# Side-chain swaps in a nanobody against an Lrp/AsnC family regulator

The target was an Lrp/AsnC family transcriptional regulator from Actinomycetes.

Target sequence: MDLAPAQFGFHATAYLWLTVTPGDLDATGTALSLPPETTFTAAVTGAANLLVTVTCRDTEDLYTFITTKVGVLPAVRQVEVVPVLHRLKQAGTRVHNGRLVLD

Starting nanobody, numbered sequentially along the chain: EVQLQASGGGLVQAGGSLRLSCAASRSISSLRLMGWYRQAPGKQRELVASILRTGNTLYPDSVKGRFAISRDNAENTVYLQMNSLKPEDTAVYYCNTLDSNNEFFWGQGTQVTVSS

In silico complex, binder last:
Amino acid sequence: MDLAPAQFGFHATAYLWLTVTPGDLDATGTALSLPPETTFTAAVTGAANLLVTVTCRDTEDLYTFITTKVGVLPAVRQVEVVPVLHRLKQAGTRVHNGRLVLD
Amino acid sequence: EVQLQASGGGLVQAGGSLRLSCAASRSISSLRLMGWYRQAPGKQRELVASILRTGNTLYPDSVKGRFAISRDNAENTVYLQMNSLKPEDTAVYYCNTLDSNNEFFWGQGTQVTVSS
């Protein structure tokens, strides 16, 4: 797969699986579609009912998104975070020259 | 699950100070983040301070320089020091956490009223 150019830096993509009060699902999804970090939103079925995909610079930036954009929404009961590794040091996985490197 | 107990609210004059406490039912060192939010009547809930497990803090511009979040892992308590209070800071203040299982837990609110 293509290398992330050094001039653009490395980005972390995460899937946020949210559990939202059903009566507020549409409003919550709309609110979370607005931030520029959000690349995709969809209502889903299962334990979680809203999927939000975000692109952030690193894990700290991801939790900043969660506190400022998700945490202000009282209808959100739970956020499961599933990172897609580009440049993350989680579970022994990292990116080198834009390629996934397993430790 | 985490139970959170917020306390320390009250009535204070403009320009005064107040410290809120948020005691957790289990070790706060394992929580991913803790935060303070506020909601005034007729307004949406807003973040006023957060602190990550790493110690990094975040404040919106409306309180930056006036409010400070800190934690005491030994007491399982997170504090919000509020200085230079304004009538616009009047709200119910809530603490929350995102735990290691990625679940949000909220404390009961504590009322802060700033009179002019």
């Amino acid at each position: 797969m293509d290398l992330a150019p050094a001039q653009f830096g490395f980005h972390a993509t995460a899937y946020l699986w949210l559990t939202v009060t059903p009566g507020d699902l549409d409003a919550t999804g709309t609110a979370l579609s607005l931030p520029p970090e959000t690349t995709f939103t969809a209502a889903v079925t299962g334990a979680a009912n809203l999927l939000v995909t975000v692109t952030c610079r690193d894990t700290e930036d991801l939790y900043t998104f969660i506190t400022t954009k998700v945490g202000v929404l009282p209808a959100v009961r739970q956020v499961e975070v599933v990172p897609v590794l580009h440049r993350l040091k989680q579970a022994g996985t990292r990116v080198h020259n834009g390629r996934l490197v397993l430790d | 699950e985490v139970q959170l107990q917020a306390s320390g609210g009250g009535l204070v004059q403009a320009g005064g100070s107040l410290r809120l406490s948020c005691a957790a039912s289990r070790s706060i060192s394992s929580l991913r983040l803790m935060g303070w939010y506020r909601q005034a009547p007729g307004k949406q809930r807003e973040l006023v301070a957060s602190i990550l497990r790493t110690g990094n803090t975040l404040y919106p511009d409306s309180v930056k320089g006036r409010f400070a979040i800190s934690r005491d892992n030994a007491e399982n308590t997170v504090y919000l020091q509020m200085n230079s209070l304004k009538p616009e800071d009047t709200a119910v203040y809530y603490c929350n956490t995102l735990d290691s299982n990625n679940e949000f837990f909220w404390g009961q609110g504590t009322q802060v009223t700033v009179s002019s």

Every structure, and every gain, loss or tie in binding, was a computed estimate rather than a measurement.

## 1. L33I and L98F

L33I with L98F: a worse binder, by prediction. In the starting design, which served as the template, L33 in CDR1 lay against target T67 and L98 in CDR3 against target Y63, both on one helix. The variant could not be placed reliably on the target. Earlier branching at 33 or extra bulk at 98 may have spoiled the fit.

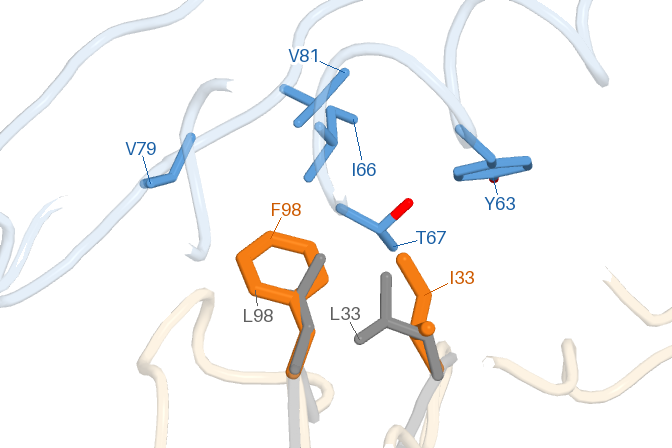
L98F and L33I near target Y63, I66 and T67, with old side chains gray, new ones orange and target residues blue. Here and below, any dashes link polar atoms that lie close in one sampled model; some don't hold up in repeat predictions, and the text doesn't count them.

## 2. N102I

N102I probably bound more loosely than the template, according to the model. N102 in CDR3 had rested against target V79 and E80, forming a backbone hydrogen bond with V79. The variant had no dependable pose. Isoleucine can make the same backbone bond, so the contacts did not explain the loss.

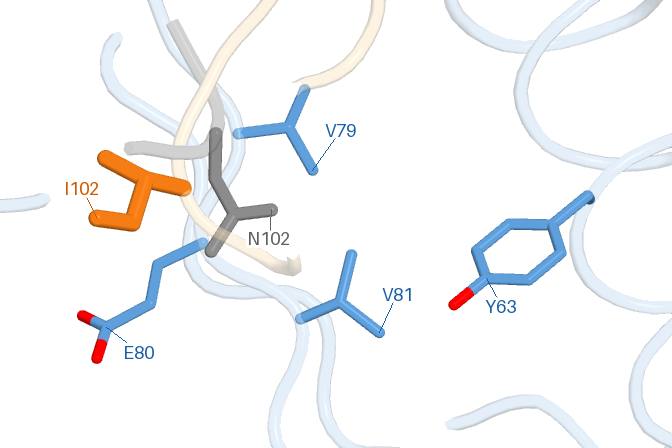
N102I near target Y63, V79, E80 and V81.

## 3. L33Y, N101L and E103D

The L33Y, N101L, E103D variant lost predicted affinity. L33 had contacted target T67, while in CDR3, E103 leaned on target Q78 and N101 only grazed it. The new binding position was uncertain, and no single swap could be blamed.

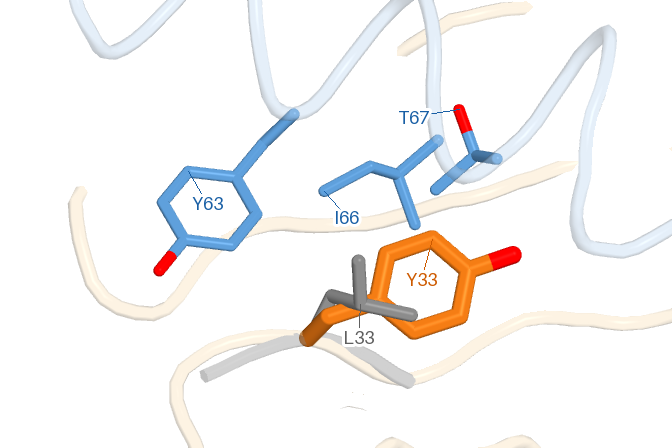
L33Y beside target Y63, I66 and T67, with the variant laid onto the template's pose.

## 4. S50H

S50H: a better predicted binder, and the new template. Serine in CDR2 had touched only target T67. Histidine reached both T64 and T67 and hydrogen-bonded to T67, suggesting that a larger polar ring suited these threonines, which offer both methyl and hydroxyl groups.

CDR3 also shifted along the target strand. The backbone bond of binder N102 moved from target V79 to V81, while binder E103 and F104 lost contact with target Q78 and V76, respectively. This rearrangement may have contributed to the gain.

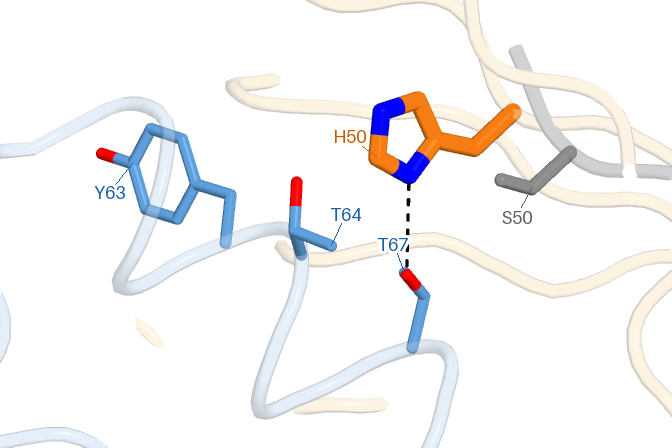
S50H near target Y63, T64 and T67.

## 5. R32F, L98F and F104Q

Combining R32F, L98F and F104Q gave binding predicted to be far looser than the template's. R32 in CDR1 and L98 had both contacted target Y63. F104 in CDR3 had covered target I66, G71 and V79, pairing its backbone with V79. No reliable pose emerged, perhaps because two new rings crowded Y63 or because polar glutamine suited the hydrophobic patch poorly.

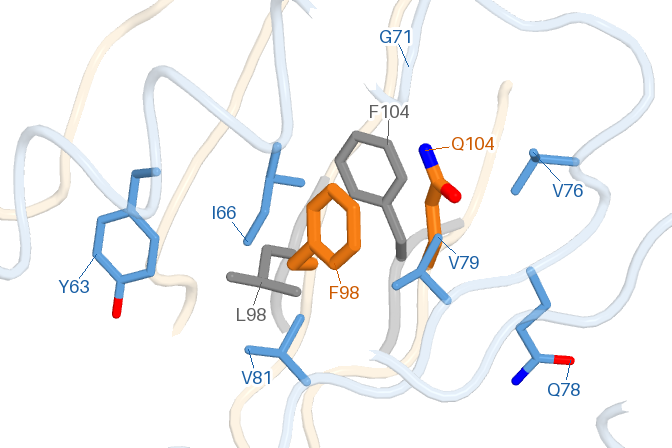
F104Q and L98F near target Y63, I66 and V79, with the variant laid onto the template's pose.

## 6. R32Y, L98M and N102A

The R32Y, L98M, N102A variant lost much of its predicted affinity and lacked a trustworthy pose. It altered two of the side chains touching target Y63 and shortened N102, which had nestled against target V81 and hydrogen-bonded to its backbone. These effects could not be separated.

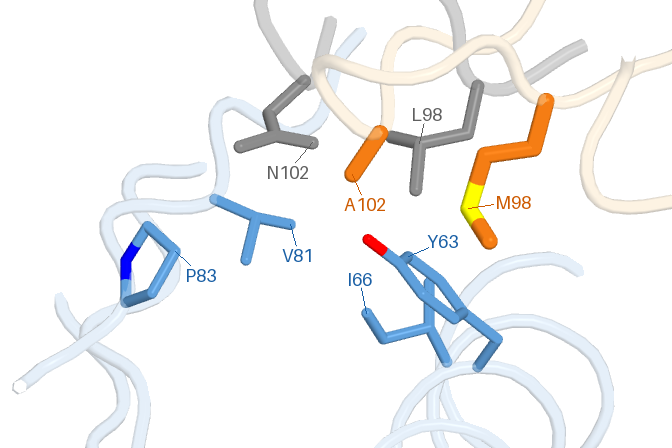
N102A and L98M near target Y63, I66, V81 and P83.

## 7. L58T and L98V

L58T with L98V: a far worse binder in the prediction, with no settled pose. L58 in CDR2 had only brushed target T64 and T68, whereas L98 had sat against Y63. Shortening residue 98 was therefore the likelier cause, though it was not tested alone.

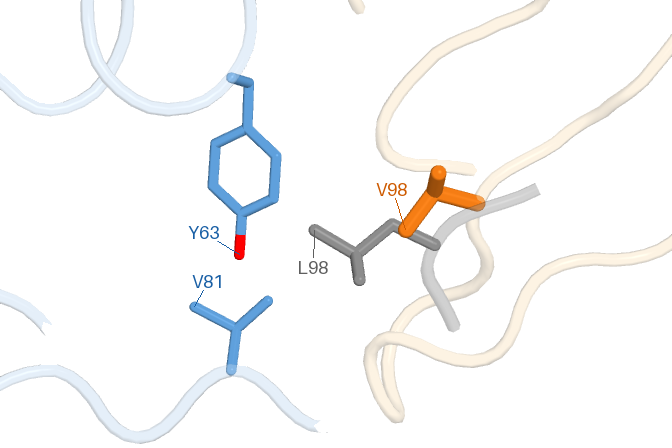
L98V near target Y63 and V81.

## 8. R32Y, L98I and N102R

R32Y, L98I and N102R together were expected to bind far more loosely than the template. The original residues had contacted target Y63 (from 32 and 98) and V81 (from 102), and their replacements could not be located with confidence. Isoleucine is as hydrophobic as leucine, so any harm done at 98 presumably came from shape.

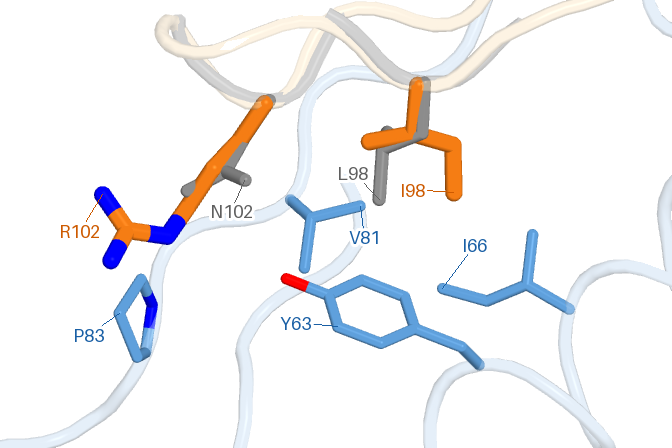
N102R and L98I near target Y63, I66, V81 and P83.

## 9. N56H, F104W and F105V

The N56H, F104W, F105V variant lost predicted affinity and adopted a different pose. N56 in CDR2 had hydrogen-bonded to target E60, but H56 lay against target F40. W104 merely skimmed target V82 and P83, giving up phenylalanine's contacts with I66, G71 and V79. CDR3 residue 105 made no lasting contact in either design. Losing two anchors plausibly explained the decline.

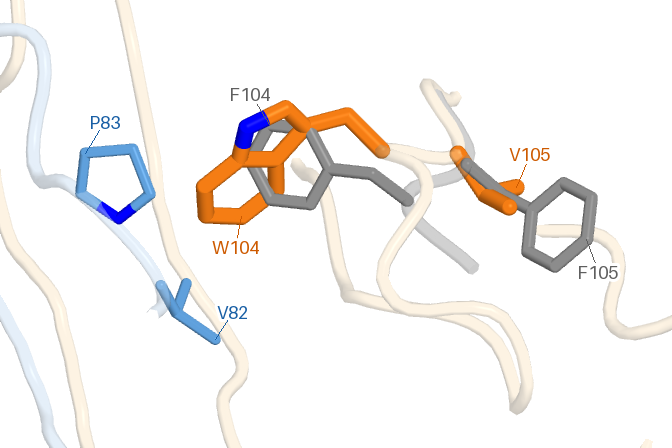
F104W and F105V with target V82 and P83, the old binder laid onto the new pose.

## 10. N102D and F104Y

N102D with F104Y: a far worse predicted binder, with no credible pose. Both original residues had paired with the target strand, at V81 and V79 respectively. Aspartate may have been repelled by target E80, or tyrosine's hydroxyl may have been costly to bury near I66.

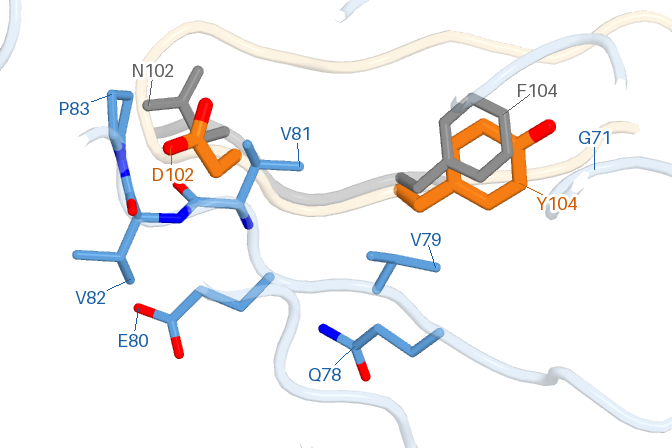
F104Y and N102D near target V79, E80 and V81, with the variant laid onto the template's pose.

## 11. R32N and N102Y

R32N with N102Y was probably tighter than the template, by computation, and replaced it. N32 kept arginine's contact with target Y63 and added a hydrogen bond to it. Y102 retained the backbone bond to target V81 and spread its ring over Y63, V81 and P83. Such largely nonpolar surfaces suit an aromatic side chain, although either swap could have supplied the gain.

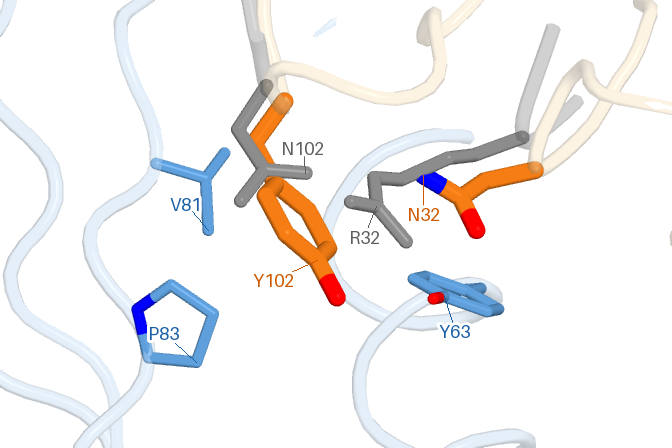
N102Y and R32N near target Y63, V81 and P83.

## 12. L58Q

The L58Q variant kept about the same predicted affinity, and the template stayed. Glutamine hydrogen-bonded to target T64, where leucine had made only glancing contact with T64 and T68. At the edge of an interface, such a bond may do little more than replace one with water.

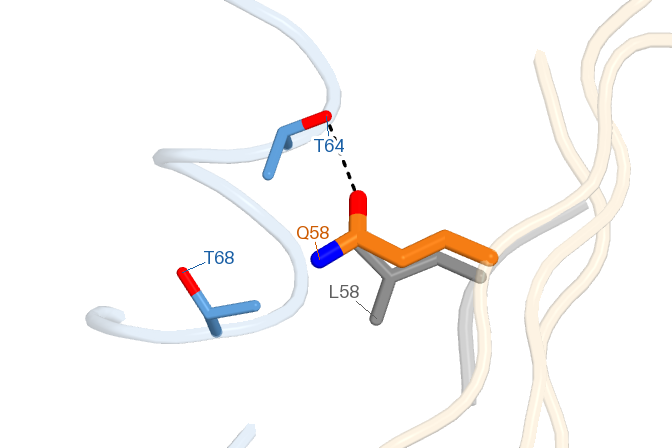
L58Q near target T64 and T68.

## 13. N32F, H50S and F104V

N32F, H50S and F104V: a far worse binder, as modelled, with no dependable pose. The swaps removed the side chains that hydrogen-bonded to target Y63 and T67, and shrank the one covering I66 and V79. Reversing the helpful S50H swap probably accounted for part of the loss.

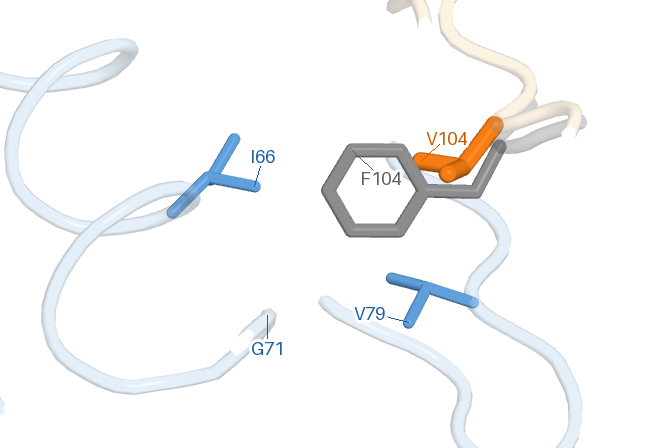
F104V near target I66, G71 and V79.

## 14. Y102Q

Y102Q was predicted to bind more loosely than the template. Glutamine preserved the backbone bond to target V81 and still touched V81 and P83, but no longer reached Y63. Because the backbone pairing survived, this single swap suggested that the ring's broad packing surface mattered in its own right.

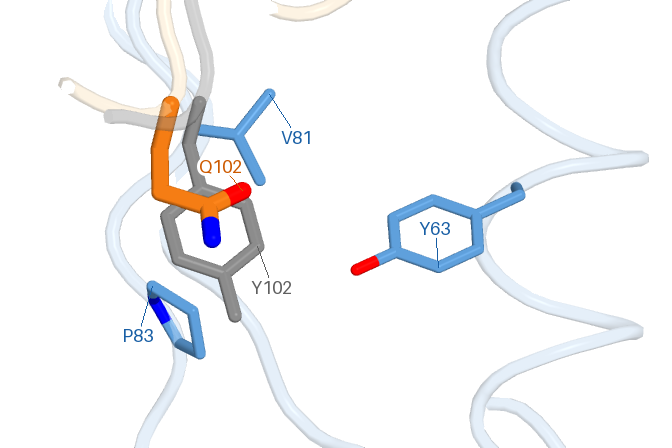
Y102Q near target Y63, V81 and P83.

## 15. N32R, L58H and F104M

The N32R, L58H, F104M variant gained predicted affinity and became the template. The restored R32 touched target Y63 without asparagine's hydrogen bond. H58 settled against target T64, which leucine had only brushed. M104 kept the packing and backbone bond at target V79 but lost I66. With contacts both gained and lost, the source of the improvement was unclear.

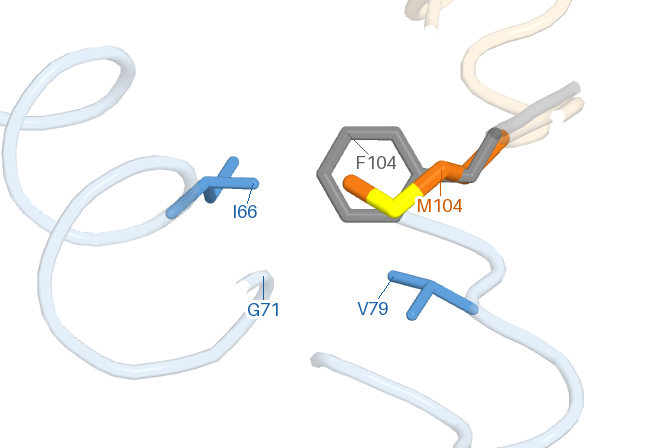
F104M near target I66, G71 and V79.

## 16. L33F

L33F: a better predicted binder, carried forward as the template. Leucine had contacted target Y63 and T67, and phenylalanine kept both while extending to I66. Binder L47, in the framework, also gained contact with target T68. The larger hydrophobic ring apparently filled space along the helix, reaching the isoleucine that residue 104 no longer covered.

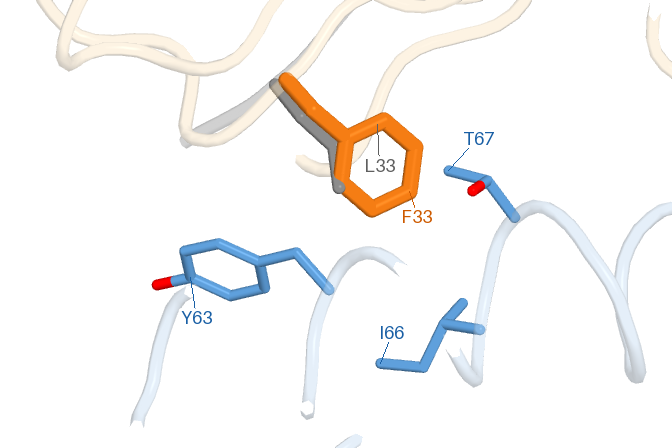
L33F near target Y63, I66 and T67.

## 17. Y102W

Y102W was probably indistinguishable from the template in computed binding and was not retained. Tyrosine here contacted target V81 and P83, with a backbone bond to V81. Tryptophan kept these interactions and added L62 and Y63. The contacts did not explain why the extra coverage brought no benefit.

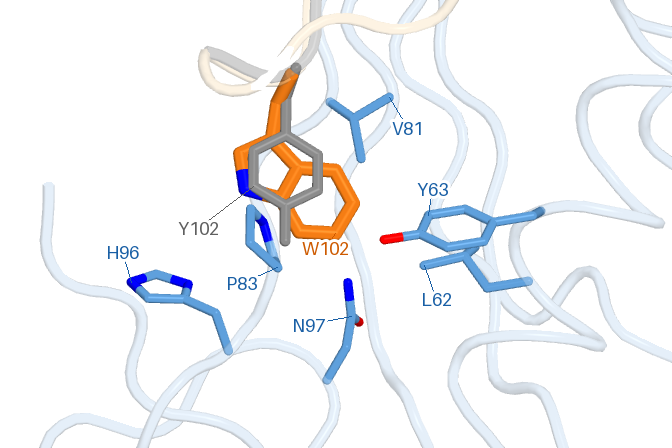
Y102W near target L62, Y63, V81 and P83.

## 18. R32K

The R32K variant roughly kept its predicted affinity, leaving the template unchanged. In this template, arginine both touched and hydrogen-bonded to target Y63. Lysine kept only the packing, and binder L47 lost contact with target T68. Neither lost interaction appeared essential.

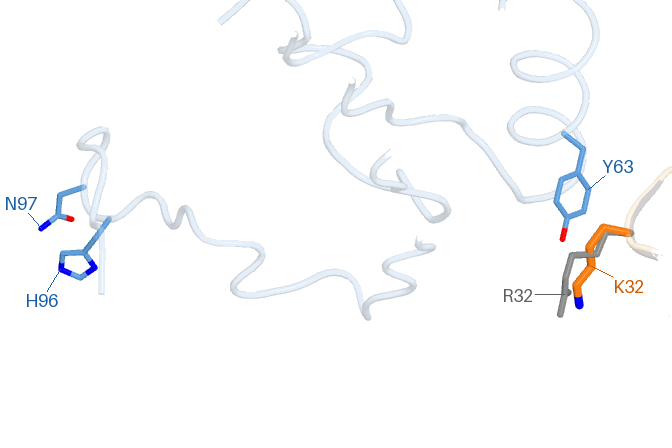
R32K near target Y63, H96 and N97.

## 19. R32Q, H50N and M104H

R32Q, H50N and M104H: a far worse predicted binder, with no reliable pose. The original residues had engaged target Y63, the T64 and T67 pair, and V79, respectively. Asparagine may have been too short to span the threonines, or histidine too polar beside V79, but neither swap was isolated.

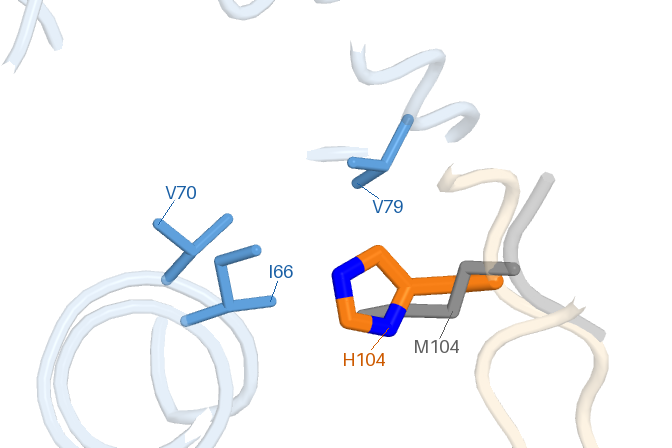
M104H near target I66, V70 and V79, with the variant laid onto the template's pose.

## The best design and what the target favored

The best design was variant 16, which carried L33F, S50H, L58H, N102Y and F104M. It had a confidently modelled interface and was predicted to bind far better than the starting nanobody.

Final sequence: EVQLQASGGGLVQAGGSLRLSCAASRSISSLRFMGWYRQAPGKQRELVAHILRTGNTHYPDSVKGRFAISRDNAENTVYLQMNSLKPEDTAVYYCNTLDSNYEMFWGQGTQVTVSS

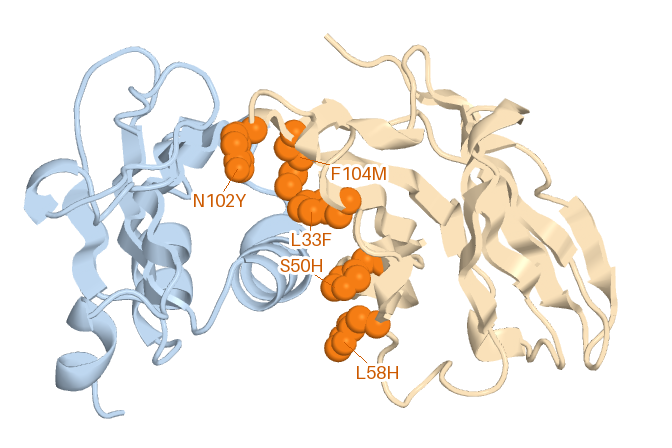
The final complex, with the target pale blue, the binder pale orange and side chains that differ from the start as orange spheres.

The predictions favored a binder that gripped both the target helix around Y63 and T67 and the strand from V79 to V81. On the helix, single swaps supported phenylalanine at binder position 33, covering Y63, I66 and T67, and histidine at 50, spanning T64 and T67. Position 32 accepted arginine, lysine or asparagine against Y63. Binder N56 hydrogen-bonded to target E60, and framework Y37 and R45 to the target backbone at T67 and G71.

Along the strand, binder positions 102 and 104 supplied backbone hydrogen bonds. The predictions favored tyrosine or tryptophan at 102, over V81 and P83, and methionine or phenylalanine at 104, against V79.

They disfavored isoleucine or glutamine at 102. Every variant that replaced L98, put an aromatic residue at 32, removed H50, or placed anything besides methionine or phenylalanine at 104 also had weaker predicted binding. Those swaps always came with others, so they were changes to treat with caution rather than established causes of loss.